Engineer: The target is an archaeal acylphosphatase: MKKSVRAYITGTVQGVFFREFIREKAEACGVKGYVRNLDDGRVEVWIEGNNKEVKEMLEACKEGPQHASIRRMDLLEEKYQGFKEFKVITI

The starting antibody Fv, numbered sequentially along each chain, is: VH: QVQLVQSGAEVKKPGASVKVSCKAFGYTFTSYAIHWVRQAPGQGLEWVGWIVISLDFTNYAQKFQGRVTMTRDTSISTAYMELSRLRSDDTAVYYCARSDPTTWYFDIWGQGTMVTVSS VL: DIQMTQSPSSVSASVGDRVTIACRASESINNALNWYQQRPGKAPQLLIYAASKLQSGVPSRFSGSGSGTDFTLTINSLQPEDFATYYCQQTWSYPLTFGGGTKLEIK

A model of the two together, with the target as the first chain:
Amino acid sequence: MKKSVRAYITGTVQGVFFREFIREKAEACGVKGYVRNLDDGRVEVWIEGNNKEVKEMLEACKEGPQHASIRRMDLLEEKYQGFKEFKVITI
Amino acid sequence: QVQLVQSGAEVKKPGASVKVSCKAFGYTFTSYAIHWVRQAPGQGLEWVGWIVISLDFTNYAQKFQGRVTMTRDTSISTAYMELSRLRSDDTAVYYCARSDPTTWYFDIWGQGTMVTVSS
Amino acid sequence: DIQMTQSPSSVSASVGDRVTIACRASESINNALNWYQQRPGKAPQLLIYAASKLQSGVPSRFSGSGSGTDFTLTINSLQPEDFATYYCQQTWSYPLTFGGGTKLEIK
Repeated sequence: MKKSVRAYITGTVQGVFFREFIREKAEACGVKGYVRNLDDGRVEVWIEGNNKEVKEMLEACKEGPQHASIRRMDLLEEKYQGFKEFKVITI
Repeated sequence: QVQLVQSGAEVKKPGASVKVSCKAFGYTFTSYAIHWVRQAPGQGLEWVGWIVISLDFTNYAQKFQGRVTMTRDTSISTAYMELSRLRSDDTAVYYCARSDPTTWYFDIWGQGTMVTVSS
Repeated sequence: DIQMTQSPSSVSASVGDRVTIACRASESINNALNWYQQRPGKAPQLLIYAASKLQSGVPSRFSGSGSGTDFTLTINSLQPEDFATYYCQQTWSYPLTFGGGTKLEIK
């Protein structure tokens, strides 16, 4: 069964290296969706996959790259969207 | 009618482990998170960690990292907290509390489980 | 970690009095602040969330105010059942942390 989760990540998270870290982990976990910076300083990560894939991806987000500091993650379960790839959104 | 019911009191020796259960009634268990909060005798409240039930996703306060495991069984609407390598300063009442995973206020609490660690 | 400092640690007051309890965060937490009441021998109960919003079923004599680092719980027209310990809690950052508590004693 596919899950769709929108994660809002607070912390020192808006560098270009953070979003690329997220993309690389998403591809390794086999999840689809996207990552983008929000105007309020948070990062939004939309994650679609099976239970195992989503859990692995959320654990990667929690760990973050060496220079990021993850203060908090808010998790919102969503209806399945049907993303076909994982994208970094820059606009 | 919405309630959380916890397992009974436990007496343990230092070095042992304890597993406390928290059974949910009257609401959709998988729509919420369960937090664990402890209170040493005569002391204040200390957050141990939480589990997002539907996702089996956990975060623990750093001081408990490596000693605590939070799990759940959705078929019986029950969350668990296991604390290992117990020491006397782990003596406390352990509460479970639910929250929406995005709003973080604890609107329903279990009755508490006294865990006593003594030689 | 965000430190939450409550004051006073205890207060004695009479039925009908107005009581104010302060809570200070070590850094800005916006409005991510809850208040709980704990009666002796009982689990805590939610009173106020998001600094100022009253939980369903809580008497209107309870109110919360503040933002940033300084927050206040006010109890107007104190009642005998308000004998309890009161805790603030920040929800801005892991780990979630509580204030040390304020014990309210009714004369």

Analyst: All structures here are computer models, and every effect on binding is predicted from them rather than measured.

Engineer: VH Trp104, in CDR-H3, rests against target Arg72 and hydrogen-bonds to Asp74. What does W104D do?

Analyst: It is predicted to diminish binding greatly, and the mutant has no reliable docked arrangement. Aspartate probably fails twice over, removing the ring and bringing a negative charge toward target Asp74.

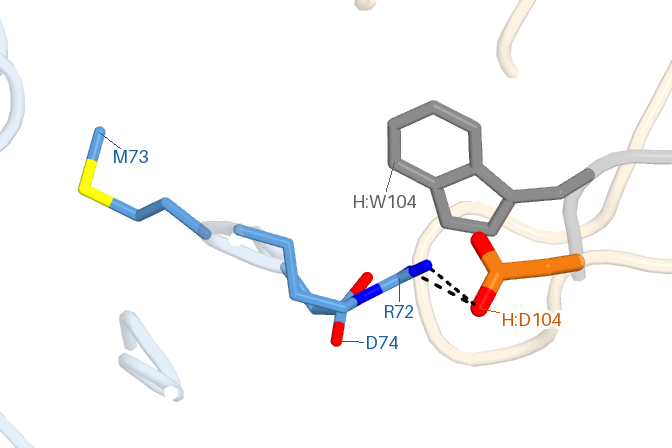
VH W104D, with the old side chain gray, the new one orange, and target Arg72, Met73 and Asp74 blue. In every panel, a dashed line is a polar contact in that particular model; the text follows the consensus of the predictions, so the two can differ.

Engineer: VH Phe57, in CDR-H2, touches Leu58, Glu59 and Lys62 on a target helix, and Met73 and Leu75 on a strand. How does F57L fare?

Analyst: It is predicted to be very harmful, leaving no trustworthy model of the complex. Leucine is hydrophobic too, but likely cannot span helix and strand as the broad ring does.

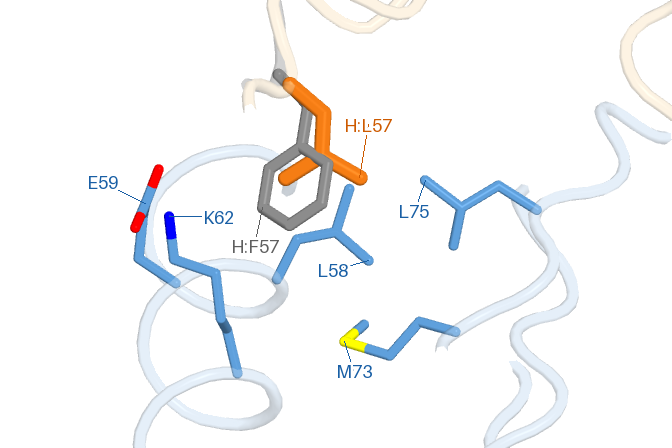
VH F57L, overlaid on the earlier design's pose, with target Leu58, Glu59, Lys62, Met73 and Leu75.

Engineer: VL Trp92, in CDR-L3, only grazes target Arg71 and Arg72. What about W92F?

Analyst: That is predicted to boost binding, and the mutant becomes the current lead. Phe92 lies against target Arg71, perhaps because a smaller ring settles more easily along the arginine.

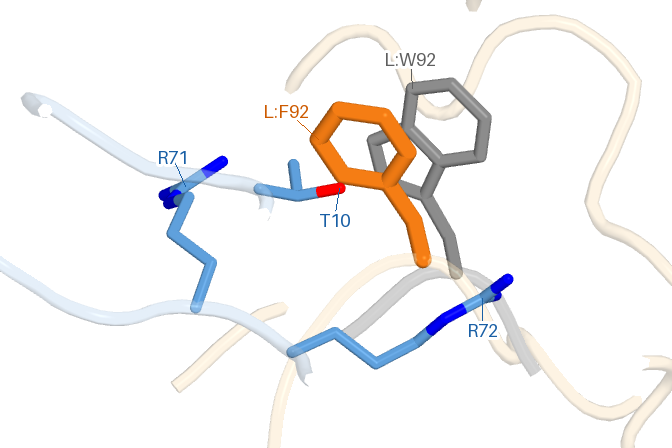
VL W92F with target Thr10, Arg71 and Arg72.

Engineer: VH Asp56 holds target Lys55 through a salt bridge and a backbone hydrogen bond. Suppose VH D56S joins VL F92M, which replaces the ring against target Arg71?

Analyst: The pair is predicted to diminish binding. Ser56 keeps only the backbone bond, and Met92 just brushes target Arg71 and Arg72. Either the lost charge pair or the looser packing could be responsible.

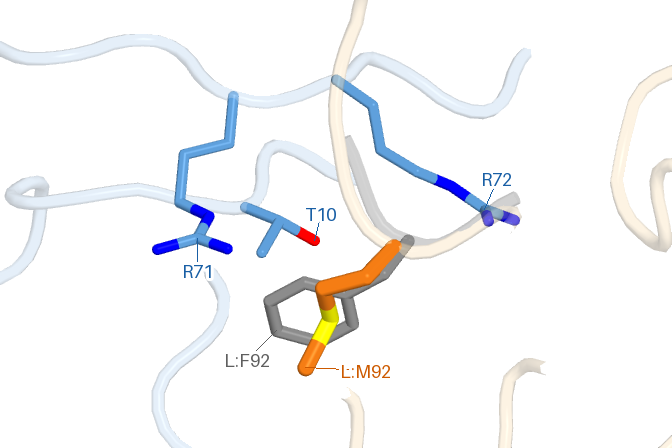
VL F92M with target Thr10, Arg71 and Arg72.

Engineer: VH Thr58 makes a backbone hydrogen bond to target Lys62. What happens with T58A?

Analyst: The replacement is predicted to be harmful. The bond survives, so the contacts don't explain the result. Threonine's branched side chain may help shape CDR-H2.

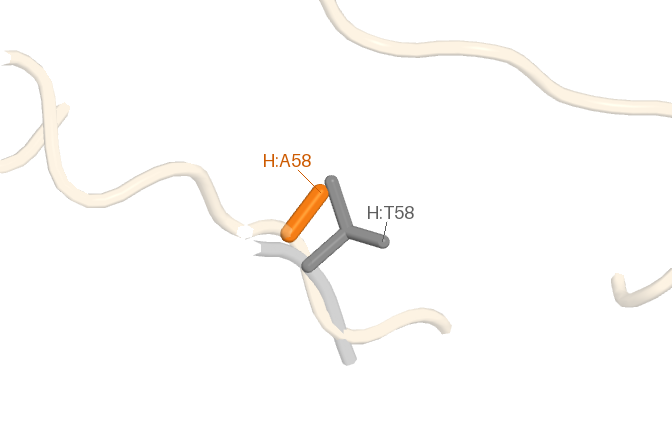
VH T58A, with no target residue near enough to draw.

Engineer: Back at VH Trp104, with its contacts to target Arg72 and Asp74, what about W104F?

Analyst: It is predicted to diminish binding. Phenylalanine still leans on Arg72 but cannot hydrogen-bond to Asp74. The penalty is milder than with aspartate, suggesting that both the ring and tryptophan's NH donor contribute.

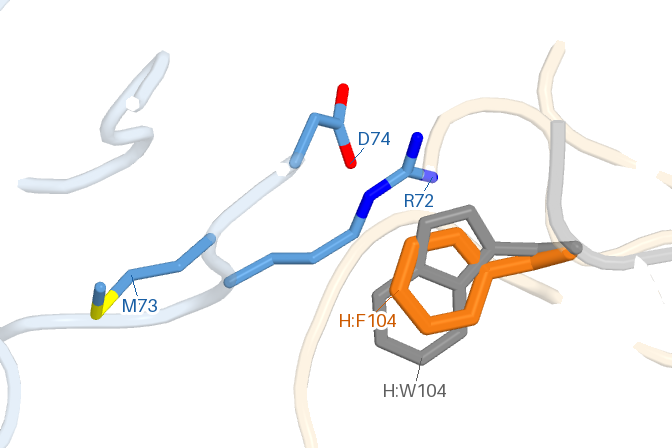
VH W104F with target Arg72, Met73 and Asp74.

Engineer: VH Ser54 hydrogen-bonds to target Glu77 and has a backbone bond to Lys3, while VL Ser93 sits against target Arg71. How about VH S54T with VL S93D?

Analyst: Together they are predicted to be very harmful, and no convincing complex emerges. Threonine's extra methyl might crowd its site, or aspartate might fit poorly despite the nearby arginine. The two effects can't be separated.

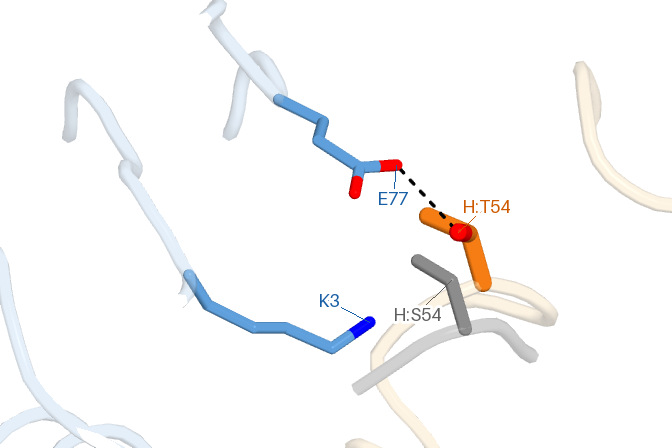
VH S54T with target Lys3 and Glu77.

Engineer: VH D56E lengthens the acid paired with target Lys55. VL T91Q changes a residue with a backbone hydrogen bond to target Arg72. What do they do together?

Analyst: They are predicted to diminish binding sharply, and the antibody's placement becomes uncertain. Keeping the charge is not enough in this pair, possibly because one or both longer side chains lack room.

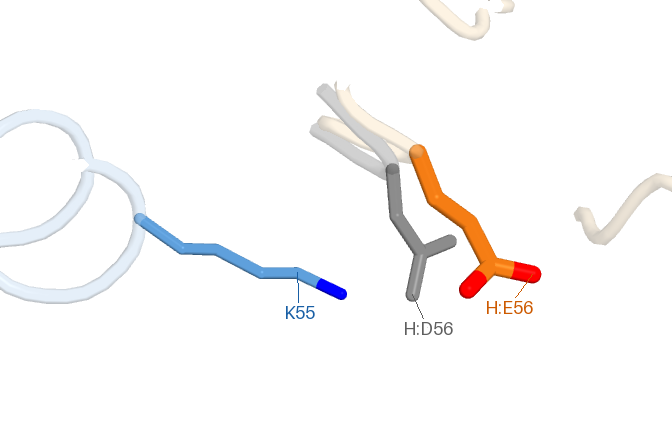
VH D56E with target Lys55.

Engineer: What about VH S54A alone, at the serine bonded to target Lys3 and Glu77?

Analyst: It is predicted to be harmful. The backbone bond to Lys3 stays, but the Glu77 bond goes. VH Thr102 gains a backbone bond to target Arg72, which apparently doesn't make up for the missing hydroxyl.

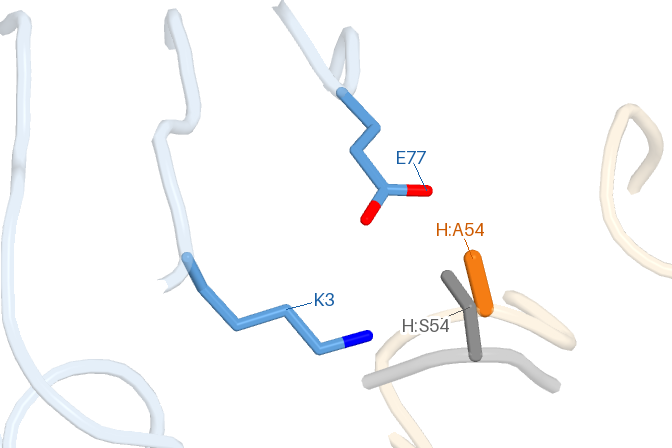
VH S54A with target Lys3 and Glu77.

Engineer: And VH D56Q, putting a neutral amide where the acid meets target Lys55?

Analyst: This one is predicted to diminish binding greatly. The backbone bond remains without the salt bridge, which suggests the charge matters. The serine mutant also lost that bridge and suffered less, so glutamine's length may add a cost.

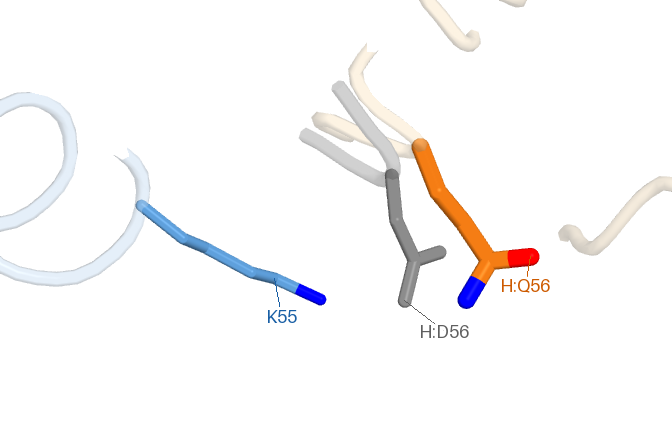
VH D56Q with target Lys55.

Engineer: Consider VH S54R with VH T58E. The serine bonds to target Lys3 and Glu77, and the threonine to Lys62.

Analyst: The combination is predicted to be very harmful. Both backbone bonds persist, and salt bridges form from Arg54 to target Glu77 and from Glu58 to target Lys55. But Glu58 also lies near target Glu59. That repulsion, the loss of threonine or the cost of confining long charged chains may outweigh the new bridges.

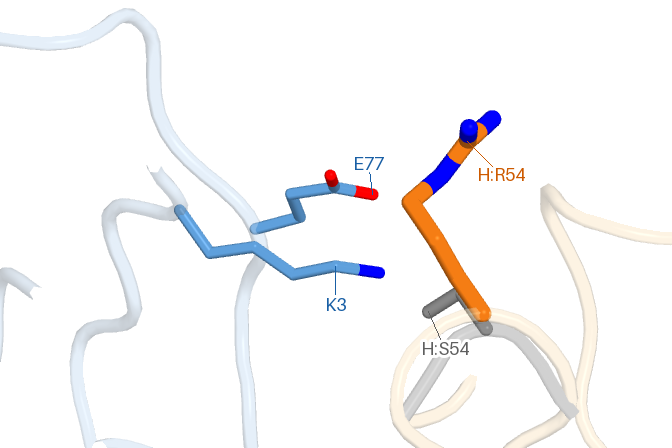
VH S54R with target Lys3 and Glu77.

Engineer: What if VH S54Q, at the contact with target Lys3 and Glu77, accompanies VL S93D, beside target Arg71?

Analyst: That is predicted to diminish binding severely, with no dependable structure to inspect. Both mutants carrying S93D fare badly, which casts suspicion on it, but each also gives up VH Ser54.

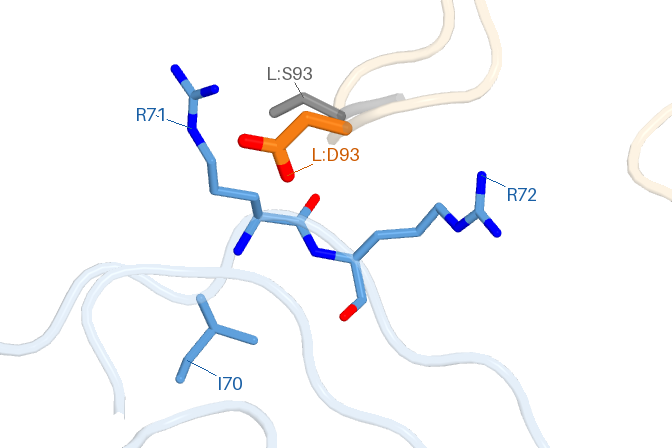
VL S93D, overlaid on the earlier design's pose, with target Ile70, Arg71 and Arg72.

Engineer: VL Phe92 rests on target Arg71. What does adding a hydroxyl with F92Y do?

Analyst: It is predicted to be harmless but about level with the current lead, which keeps phenylalanine. Tyrosine touches target Thr10 as well as Arg71, so the shared ring seems to be what counts.

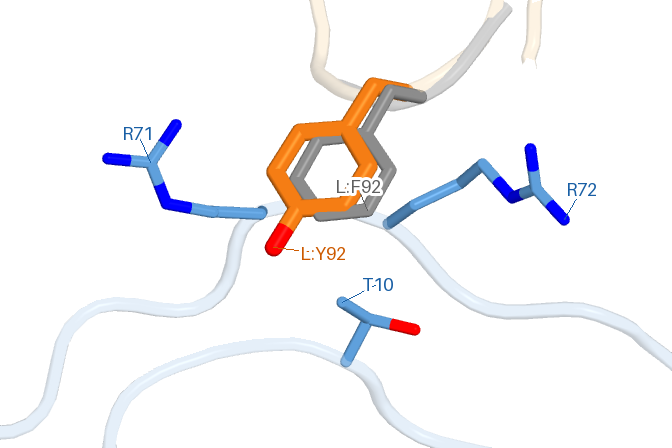
VL F92Y with target Thr10, Arg71 and Arg72.

Engineer: How about VH D56W with VH F57M, changing both the partner of target Lys55 and the ring between the target's helix and strand?

Analyst: They are predicted to be very harmful, and the mutant can't be placed with confidence. Losing the charge, adding bulk and removing the Phe57 ring could each contribute.

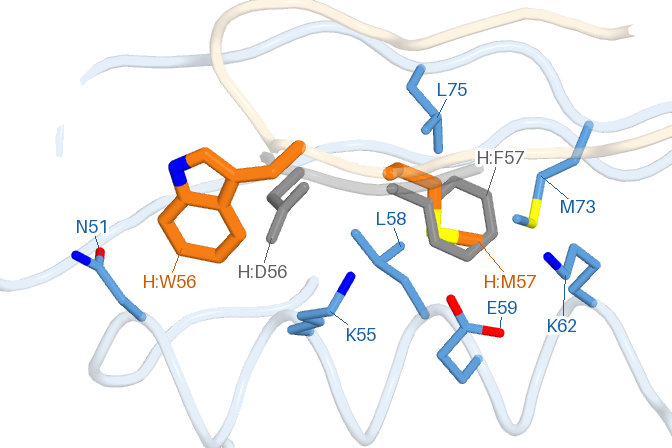
VH D56W and F57M with target Asn51, Lys55, Leu58, Glu59, Lys62, Met73 and Leu75.

Engineer: And VH F57M alone, where the ring meets target Leu58, Glu59, Lys62, Met73 and Leu75?

Analyst: It is predicted to diminish binding greatly, again without a credible complex. Like leucine, flexible methionine seems a poor substitute for a flat, rigid ring here.

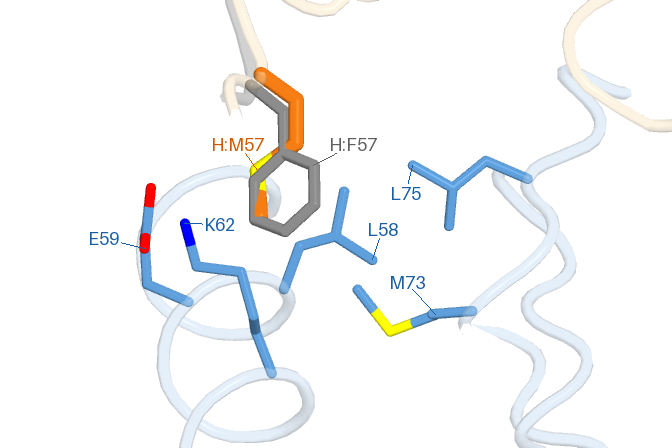
VH F57M with target Leu58, Glu59, Lys62, Met73 and Leu75.

Engineer: VL Ala32, in CDR-L1, has no consistent contact with the target. What comes of A32Y?

Analyst: It is predicted to be helpful, and joins VL W92F in the current lead. Tyr32 lightly touches target Arg72, and VH Thr102 gains a backbone hydrogen bond to that arginine. The ring may fill spare space and steady Arg72.

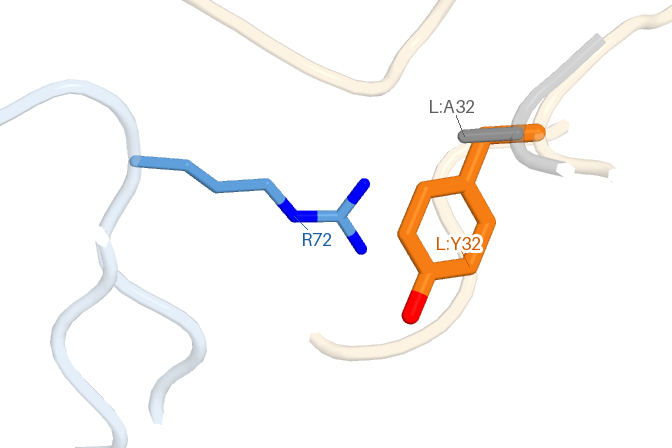
VL A32Y with target Arg72.

Engineer: VL Tyr94 lies against target Arg71 and Arg72, with a backbone-to-backbone hydrogen bond to Arg71. VL Leu96 makes no lasting target contact. What about Y94F with L96F?

Analyst: The pair is predicted to boost binding greatly, and this mutant becomes the current lead. Phe94 keeps the backbone bond and now nestles against target Arg72 and Met73. Phe96 has no regular target contact either, and VH Trp104 stops packing against Arg72. A less polar ring may suit Met73, or Phe96 may brace the loops from behind, but neither replacement can be credited alone.

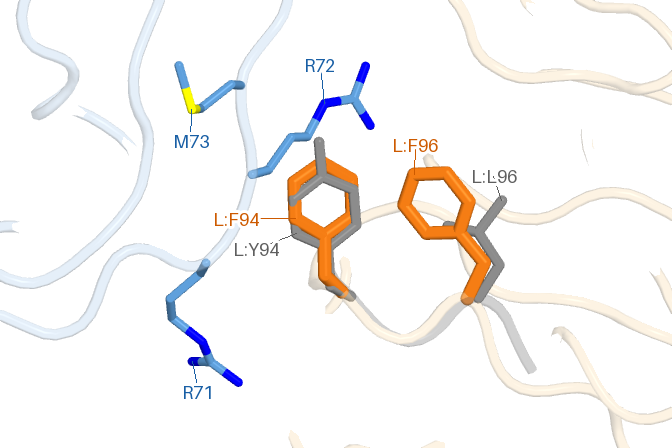
VL Y94F and L96F with target Arg71, Arg72 and Met73.

Engineer: Which design comes out best overall?

Analyst: The one with VL A32Y, W92F, Y94F and L96F and an unchanged VH. Together these are predicted to boost binding greatly over the start, with a confidently modelled interface. Its sequence is: VH: QVQLVQSGAEVKKPGASVKVSCKAFGYTFTSYAIHWVRQAPGQGLEWVGWIVISLDFTNYAQKFQGRVTMTRDTSISTAYMELSRLRSDDTAVYYCARSDPTTWYFDIWGQGTMVTVSS VL: DIQMTQSPSSVSASVGDRVTIACRASESINNYLNWYQQRPGKAPQLLIYAASKLQSGVPSRFSGSGSGTDFTLTINSLQPEDFATYYCQQTFSFPFTFGGGTKLEIK

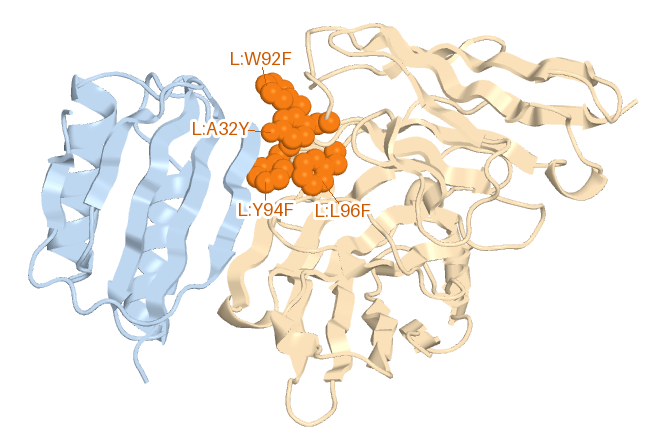
The whole final complex, with the target pale blue, the antibody pale orange and the changed side chains as orange spheres.

Engineer: So what does this target want from a binder?

Analyst: The predictions favor keeping CDR-H2 intact against the target's helix and strands. That means VH Phe57 as an aromatic anchor, the short acid Asp56 for target Lys55, the small hydroxyl of Ser54 for target Glu77, and threonine at VH 58. VH Leu55 covers target Val5 and Leu75, though no mutant tests it. In CDR-H3, they favor Trp104, a ring that can donate a hydrogen bond to target Asp74.

The predicted gains come from VL, around the target strand from Arg71 to Met73: tyrosine at 32, phenylalanine or tyrosine at 92, and phenylalanines at 94 and 96 together. In the final model, VL Tyr32 rests on target Arg72 and VL Phe92 on target Thr10, while VL Glu27 and Ser93 hold target Arg71 by a salt bridge and a hydrogen bond.

The predictions argue against trading the VH rings for non-aromatic side chains or neutralizing VH Asp56. They also caution against adding a charge just because an opposite one is nearby, since every mutant that adds a charge is predicted to be very harmful, even where new salt bridges form.